Researcher: The target is a Shigella flexneri phage integrase family protein, possibly one domain of it: MAISDTKLRTIYGKPYSGPQELADADGLSVRISPKGVIQFQYRYRWHGKPNRLGLGRYPSLSLKDARQITADLRKLYFSGTDPRTYFEEKVENSMTVAQCLDYWFDNYVSTTLREKA

The starting minibinder is: GEEEAEELDEDIQNGRFVTKIFVKFMAKEFKDEDPEKAQKYLLKHLSEYEKRDDLDKDQKKALKKLRKKIENVLKKSDPKNGKEFFEALYKALQ

The two are predicted to dock like this:
């Protein structure tokens, strides 16, 4: 079931008790926190293992842009290139130091929390 | 259970990937800096990030563990520059 921009606006920044993950299409989904923080992600399998790439937070990253990034990631995937290379190149070529730090903290924190679950 | 375990593995793999590209980038950006300046910059930005009002208790705990690892790099490894600082940090995060 596809996500709508209206639904994201309704959720954003408000207490949230619904499903923690809502799927869009083509591997794109959002993770939603109890405080209404919305994070876009791309899920795919690579050499038999499940993988997840964080794409950014709504509304700084729009649904339209998240879908475009997903399309770019799928082109890499179907060409036989690991979609992770998209972010390797983005970090090296486009991110500021501050953006890279925020991206790392966002993604690192999820990992550390869940390792003790 | 199995779905929760698979989701955890995905998060761990993503975190390892992001940490690898982060350290590579920062080591290059800070290669000519004193390691103390690299540490100070990283801790300052972490402190700003910790002010977010959307962090839950477990996320705050994870950030405190990360802070401790960052604070210990200089005395545990004695890096000579920012490049060595981030390389030593990477080892500490493995």
């Amino acid at each position: 079931m596809a996500i709508s921009d209206t639904k994201l606006r309704t959720i954003y920044g408000k207490p949230y008790s619904g499903p923690q993950e809502l799927a869009d299409a083509d591997g794109l989904s959002v993770r939603i926190s109890p405080k209404g923080v919305i994070q876009f992600q791309y899920r795919y399998r690579w050499h038999g293992k499940p993988n997840r790439l964080g794409l950014g937070r709504y509304p700084s990253l729009s649904l339209k842009d998240a879908r475009q990034i997903t399309a770019d990631l799928r082109k890499l995937y179907f060409s036989g290139t690991d979609p992770r290379t998209y972010f390797e190149e983005k970090v090296e070529n486009s991110m500021t130091v501050a953006q890279c730090l925020d991206y790392w903290f966002d993604n690192y924190v999820s990992t550390t929390l869940r390792e003790k679950a | 259970g199995e779905e929760e375990a698979e989701e955890l593995d995905e998060d761990i793999q993503n975190g390892r990937f992001v940490t690898k590209i982060f350290v590579k980038f920062m080591a290059k950006e800070f290669k000519d800096e004193d390691p103390e300046k690299a540490q100070k910059y990283l801790l300052k930005h972490l402190s700003e990030y910790e002010k977010r009002d959307d962090l839950d208790k477990d996320q705050k705990k994870a950030l405190k563990k990360l802070r401790k690892k960052i604070e210990n790099v200089l005395k545990k490894s004695d890096p000579k520059n920012g490049k060595e600082f981030f390389e030593a940090l990477y080892k500490a995060l493995q």

Where do they meet?

Modeller: The structures and the direction of every binding change are computed predictions, unconfirmed by measurement. Acidic residues early in binder helix 1 pair with target arginines. Further along, binder Phe17, Val18, Phe22 and Phe25 lie against a largely helical target surface that includes Phe87, Val91, Leu101 and Trp104. Binder helix 2 runs past target Asp102 and Phe105, while helices 3 and 4 bring leucines to target Trp104. Each candidate is compared with the parent, the best design so far.

Researcher: Which direction does predicted affinity move with N14Q, V23T and Y41F?

Modeller: Downward. Binder residue 14 leaves target Arg52 to touch Leu53 and hydrogen bond with Asn107. Binder position 23 has no steady target contact either way, and Phe41 keeps the tyrosine's partners. Some packing is lost elsewhere, but no single change can be blamed.

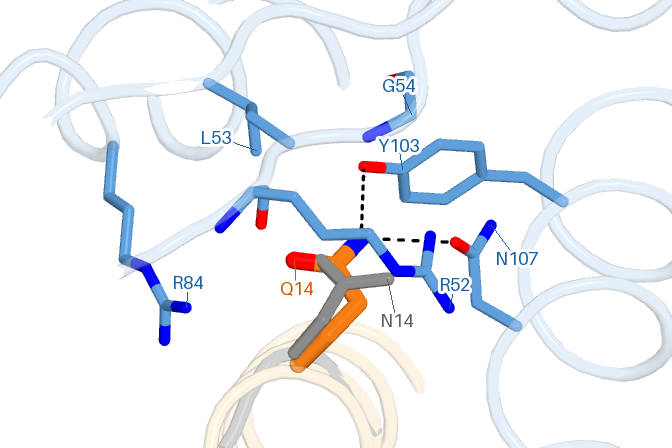
N14Q, with the old side chain gray, the new one orange, and target residues including Arg52, Leu53 and Asn107 blue. Dashes in these pictures mark polar contacts in a single prediction; the discussion ignores those that don't recur across predictions.

Researcher: Does the candidate with D9F, Y41F and L42I enhance predicted binding?

Modeller: No, it reduces it. Binder Phe9 only grazes target Pro50, so it probably leaves a greasy ring exposed. Binder Ile42 settles against target Leu101, which the leucine merely brushed, but binder Tyr49 loses its hydrogen bond to target Arg57.

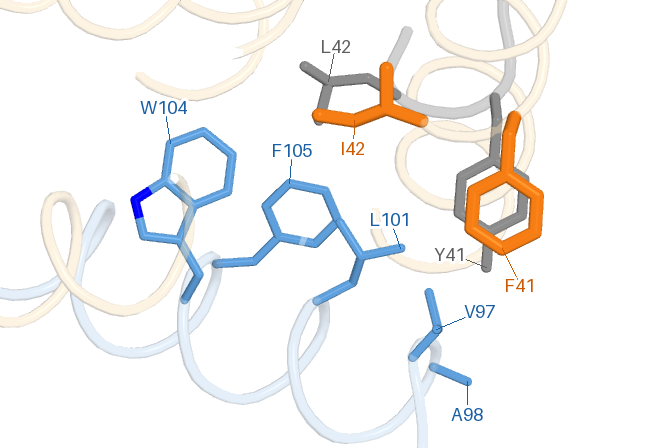
Y41F and L42I beside target Val97, Leu101 and Phe105.

Researcher: Is N14Y with F17R an upgrade?

Modeller: No, a large predicted downgrade. Binder Phe17 nestles among target Leu53, Arg84, Phe87 and Glu88, whereas arginine retains only Arg84, a like charge. Binder Tyr14 gains a hydrogen bond to target Tyr103, but the lost aromatic packing may matter more.

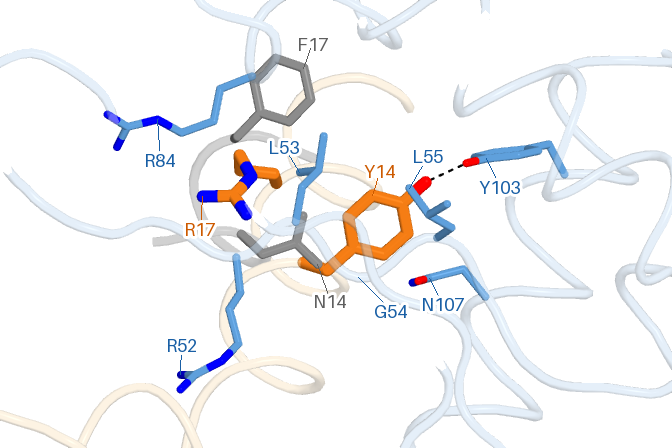
N14Y and F17R near target Leu53, Arg84 and Tyr103.

Researcher: Does N14Q with Y49R strengthen the binder's modelled hold?

Modeller: Yes, predicted binding strengthens, and this becomes the parent. In helix 2, binder Tyr49 hydrogen bonded to target Arg57 and Asp106. Arginine instead forms salt bridges with target Asp102 and Asp106 and still lies against Phe105, although near the positive Arg57. Binder Gln14 touches target Arg52 as the asparagine did, so the new charge pairing is a plausible explanation, though it isn't isolated.

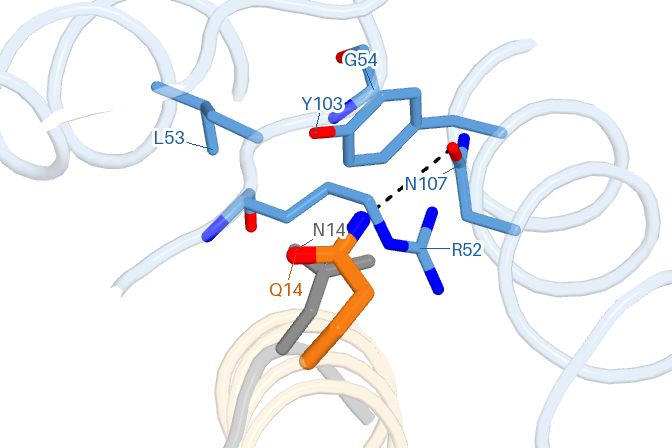
N14Q with target Arg52, Leu53 and Asn107.

Researcher: What is your verdict on F22L with L55A: help, hindrance or neither?

Modeller: Neither, by prediction, so the parent stays. Binder Leu22 reaches target Cys100, Leu101 and Trp104 just as phenylalanine does, suggesting that a ring is optional there. In the binder's loop, Ala55 gives up contact with target Lys35 and Phe105, with no evident net cost.

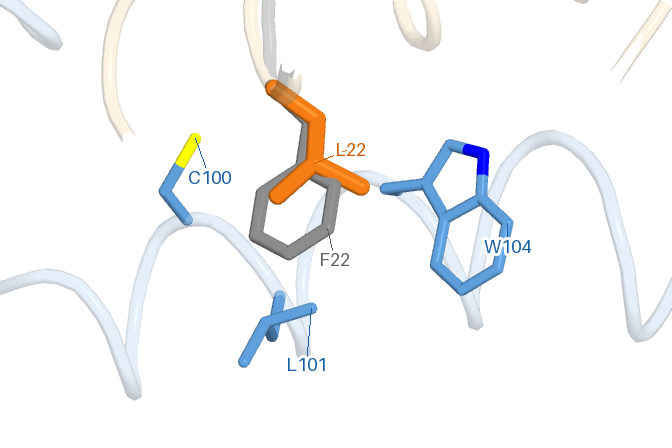
F22L against target Cys100, Leu101 and Trp104.

Researcher: Which way does computed affinity go with E6N, F25W and D56Y?

Modeller: Sharply downward. Binder Asn6 loses the salt bridge to target Arg45. Binder Trp25 adds target Met95 and a hydrogen bond to the Val91 backbone, and binder Tyr56 meets target Pro34. Lost charge pairing or an awkwardly bulky indole could outweigh those additions.

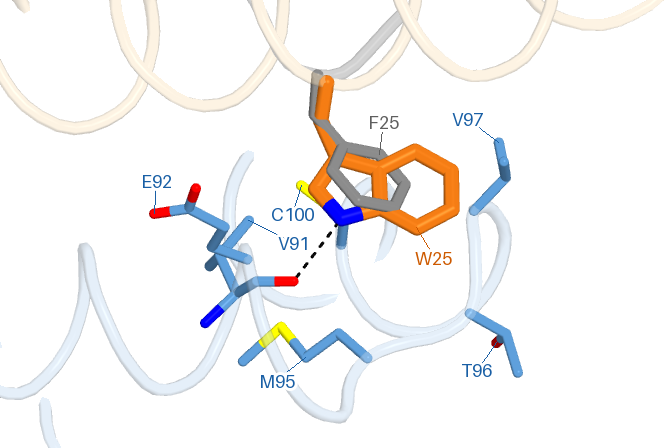
F25W among target Val91, Met95, Val97 and Cys100.

Researcher: Do F17M, K28Y and R49V enhance binding in the model?

Modeller: No, they greatly reduce it. Binder Met17 no longer reaches target Phe87 or Glu88, and binder Val49 keeps target Phe105 but cannot pair with the aspartates. Binder Tyr28 finds no steady partner, where lysine skimmed target Glu92. Both packing and charge pairing seem to suffer.

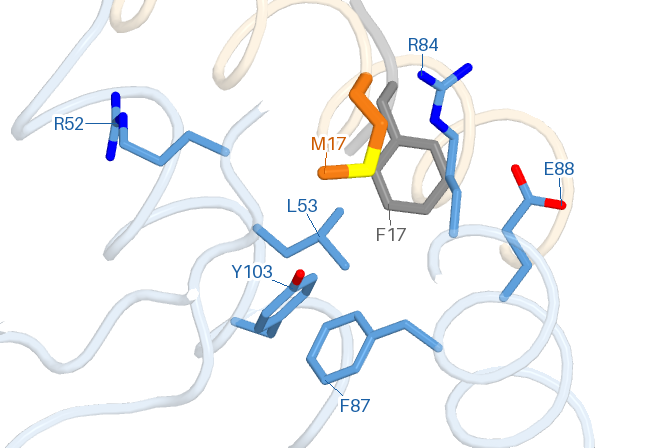
F17M near target Leu53, Arg84, Phe87 and Glu88.

Researcher: Would F22E with F25L be an upgrade?

Modeller: No, a severe predicted downgrade, and the binder cannot be placed reliably. In the parent, these phenylalanines cover a patch including target Val91, Val97, Leu101 and Trp104. Burying glutamate there is probably costly, and leucine offers less surface than the ring it replaces.

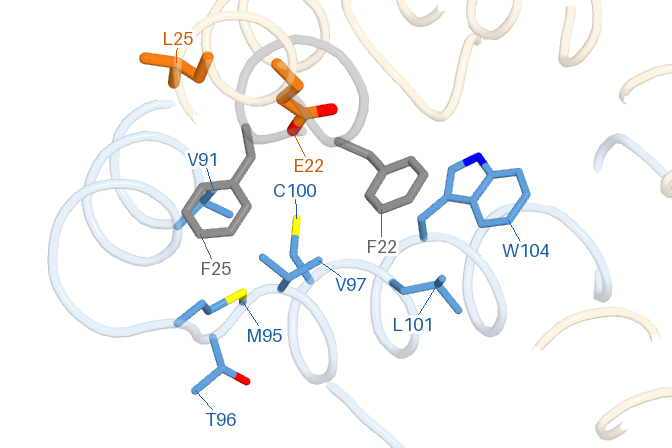
F22E and F25L laid onto the parent's pose, by target Val91, Val97, Leu101 and Trp104.

Researcher: Are V18P and H45S expected to strengthen the hold?

Modeller: No, predicted binding gets much weaker. Binder Val18 sits among target Tyr103, Trp104, Asn107 and Tyr108, and proline loses Trp104 and Tyr108. Lacking a backbone NH, it may also distort helix 1. Binder Ser45 keeps target Leu101 but drops the histidine's contacts with Ala98 and Asp102.

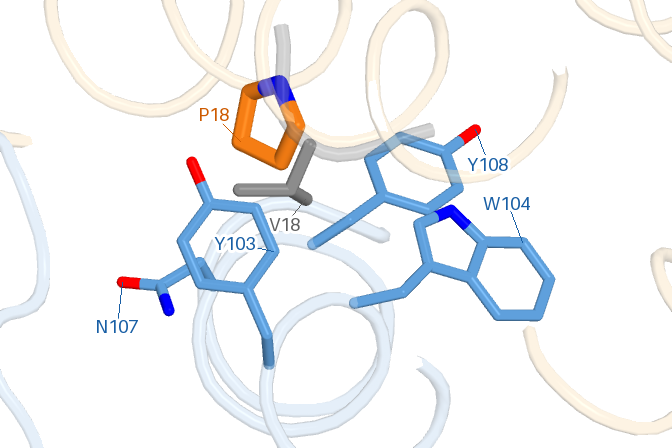
V18P facing target Tyr103, Trp104, Asn107 and Tyr108.

Researcher: Are L46K, L66K and L93K a help, a hindrance or neither?

Modeller: A major hindrance in the prediction, which gives no trustworthy bound arrangement. The parent's leucines converge from separate helices on target Trp104 and Phe105. Lysines would bring charge to that aromatic surface and might unsettle the binder's own fold.

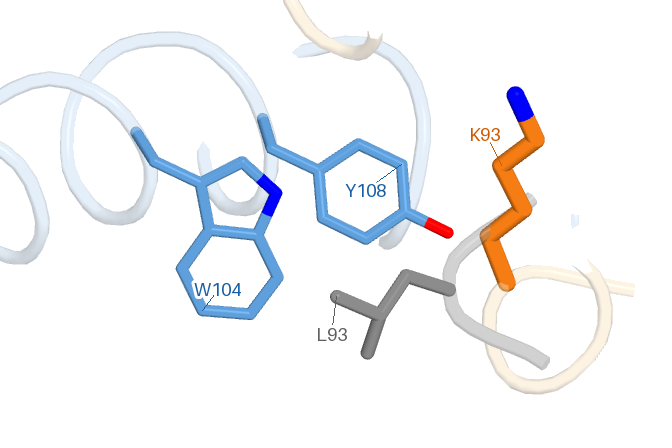
L93K superimposed on the parent's pose, beside target Trp104 and Tyr108.

Researcher: Where does predicted affinity move with F17D and L55D?

Modeller: Far downward. Binder Asp17 gains a salt bridge to target Arg84 but abandons Leu53, Phe87 and Glu88. Binder Asp55 keeps its backbone hydrogen bond to target Lys35 and loses Phe105. An ion pair appears to be poor compensation for the nonpolar packing.

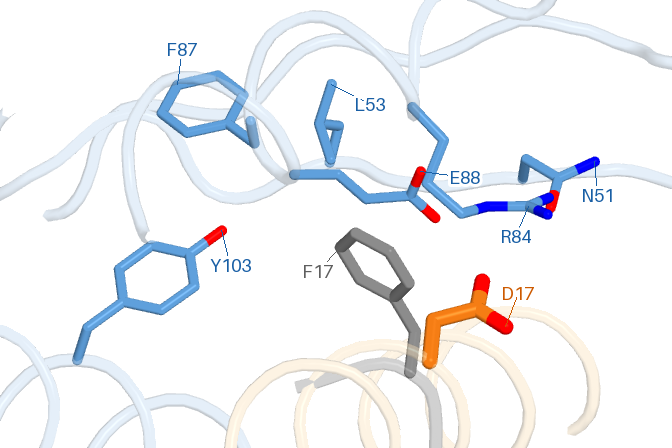
F17D with target Leu53, Arg84 and Phe87.

Researcher: Does the E10D, V18I and L66F candidate enhance modelled binding?

Modeller: No, it reduces it substantially. The shorter binder Asp10 pairs with target Arg43 and Arg52 but loses Pro50 and Asn51. Binder Ile18 loses target Tyr108, while binder Phe66 gains that residue and Leu113. Binder Leu93 comes off target Trp104, so the added bulk may displace neighbours.

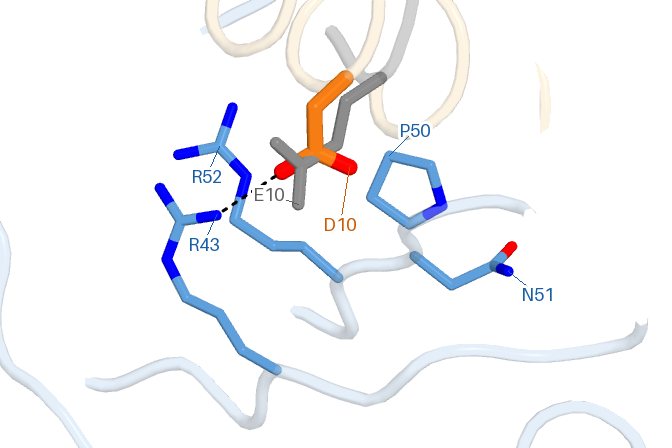
E10D beside target Arg43, Pro50, Asn51 and Arg52.

Researcher: Is the combination of F17Q, Y41V and H45M an upgrade?

Modeller: No, a steep computed downgrade. Binder Gln17 scarcely reaches target Arg84, and binder Val41 loses target Val97. Binder Met45 picks up that valine but forfeits the hydrogen bond to target Asp102. Again, removing the Phe17 ring is a likely contributor.

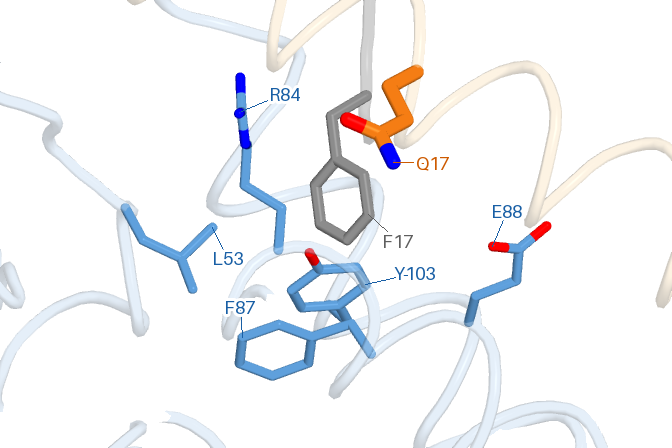
F17Q near target Leu53, Arg84 and Phe87.

Researcher: Do Q14V and V18I tighten the predicted hold?

Modeller: No, it becomes far weaker. Binder Val14 still touches target Arg52, while binder Ile18 loses target Tyr103 and Tyr108. Binder Asp11 also loses its salt bridge to target Arg31. Isoleucine may fit poorly, and valine favors helices less than glutamine does, but the contacts only partly explain so large a drop.

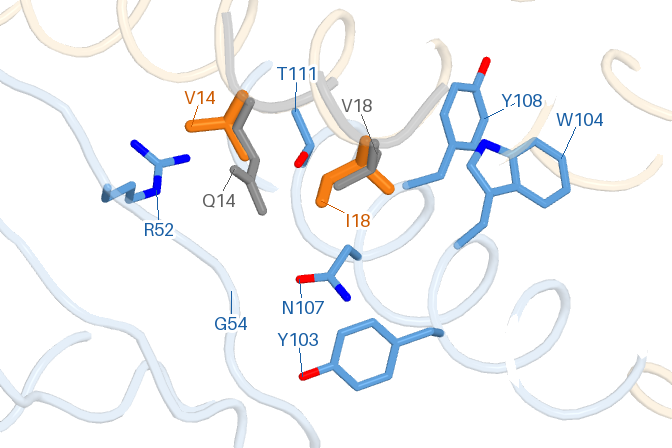
Q14V and V18I with target Arg52, Tyr103, Trp104 and Tyr108.

Researcher: Your verdict on I21Y with H45V: help, hindrance or neither?

Modeller: A large predicted hindrance. Binder Tyr21 rests on target Glu88, Val91 and Glu92 and hydrogen bonds to the Glu92 backbone, where isoleucine made only glancing contact. Binder Val45 keeps target Leu101 but loses Ala98 and Asp102. This exchange doesn't clearly account for the outcome.

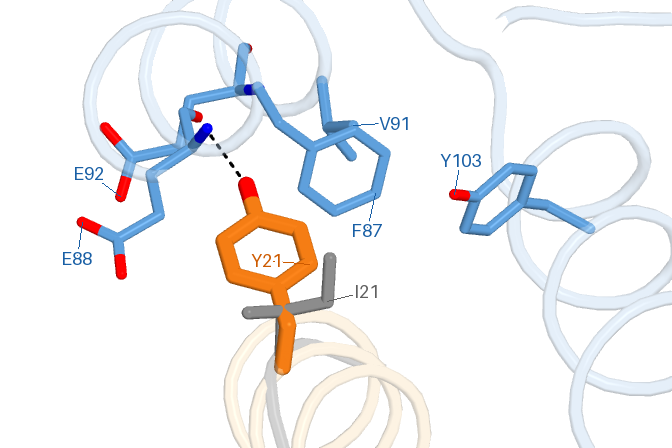
I21Y alongside target Glu88, Val91 and Glu92.

Researcher: Which direction does modelled affinity take with R52K, L66W and L93M?

Modeller: Downward. The binder's own Arg52 pairs with target Asp102, and lysine loses that link. Binder Trp66 spreads from target Trp104 onto Tyr108, Val109 and Leu113, but binder Met93 hardly meets Trp104 and lacks the backbone hydrogen bond to Tyr108. The larger ring may gain ground at its neighbours' expense.

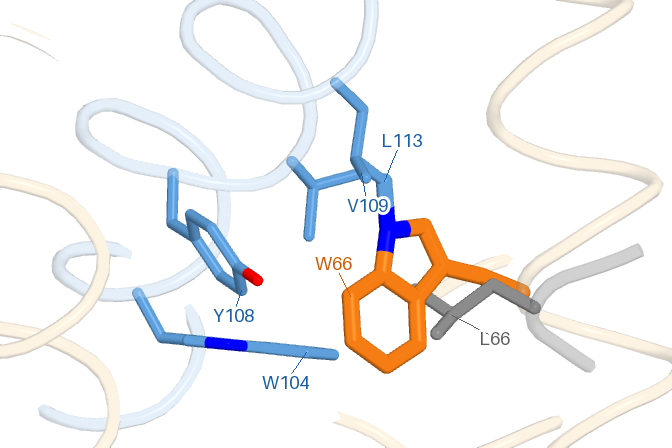
L66W against target Trp104, Tyr108, Val109 and Leu113.

Researcher: Do F22I, L66Y and Q94N enhance predicted binding?

Modeller: No, they reduce it greatly, leaving the binder's placement too uncertain to read contacts. In the parent, binder Phe22 and Leu66 both touch target Trp104, while the binder's terminal Gln94 just brushes target Tyr108. Branching near the backbone at 22 or a bulky, polar-tipped ring at 66 might spoil that fit.

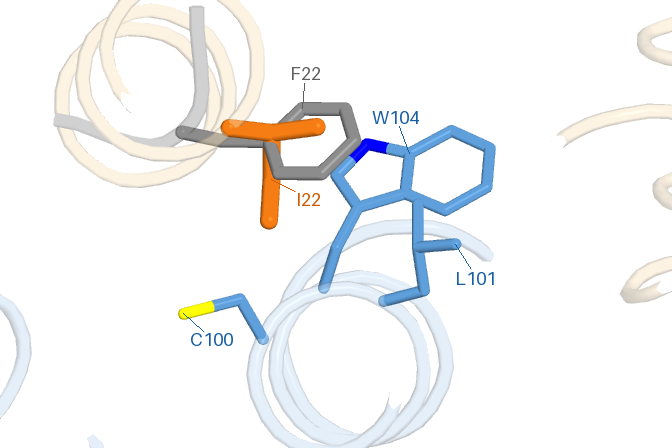
F22I overlaid on the parent's pose, with target Cys100, Leu101 and Trp104.

Researcher: Are Y41F, H45S and D56E an upgrade?

Modeller: Yes, a predicted upgrade, and all are carried forward. Binder Phe41 touches target Leu101 as well as Val97, while binder Ser45 retains only Leu101. Binder Glu56 lies against target Pro34 and Lys35, where aspartate only skimmed the lysine. Binder Arg49 gains target Leu101 and releases Asp106, which binder Arg52 takes up along with target Phe105. The small serine may let these arginines rearrange. Y41F and H45S also appear in losing candidates, so the credit belongs to the combination.

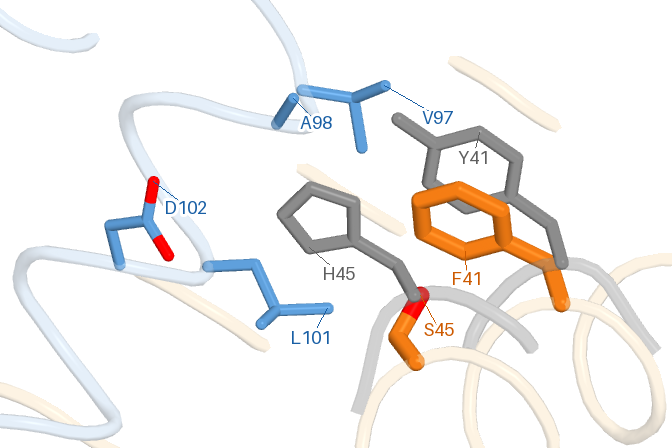
Y41F and H45S by target Val97, Ala98, Leu101 and Asp102.

Researcher: Which design is best overall?

Modeller: That candidate, which carries N14Q, Y41F, H45S, Y49R and D56E. It is predicted to bind far better than the start, with a confidently modelled interface. Its sequence is: GEEEAEELDEDIQQGRFVTKIFVKFMAKEFKDEDPEKAQKFLLKSLSEREKRDDLEKDQKKALKKLRKKIENVLKKSDPKNGKEFFEALYKALQ

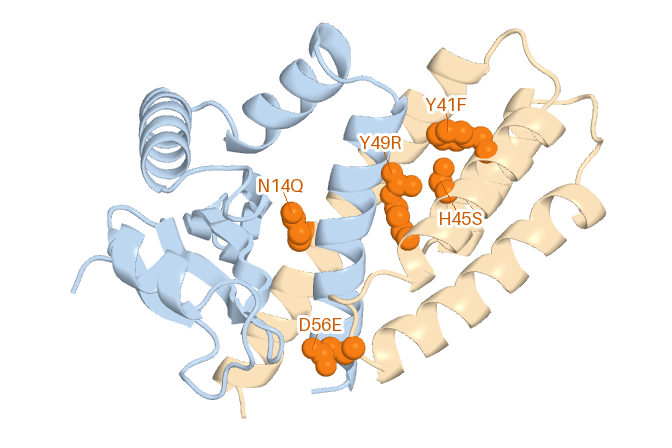
The whole final complex, with the target pale blue, the binder pale orange and side chains that differ from the start as orange spheres.

Researcher: What does this target want from a binder?

Modeller: The predictions favor a closely fitted nonpolar centre. On binder helix 1, that means Phe17 against target Leu53 and Phe87, a compact Val18 beside target Tyr103 and Trp104, phenylalanine or leucine at 22, and Phe25 over target Val91 and Val97. Binder leucines 46, 66 and 93 complete the surround of target Trp104.

Around that centre, they favor complementary charge. Binder Glu6, Glu10 and Asp11 face the target's arginines, while binder Arg49 and Arg52 pair with target Asp102 and Asp106. Binder Gln14 offers a hydrogen bond to target Asn107, and binder Phe41, Ser45 and Glu56 are favored as a set.

The predictions disfavor candidates that replace Phe17, put charge in the nonpolar centre, introduce proline into helix 1, or enlarge binder positions 18, 21, 25 or 66. Those changes all came with others, so their individual costs are inferred. Several bulkier side chains touch more of the target in candidates predicted to bind worse, so an added contact is worth judging by what happens to the rest of the interface.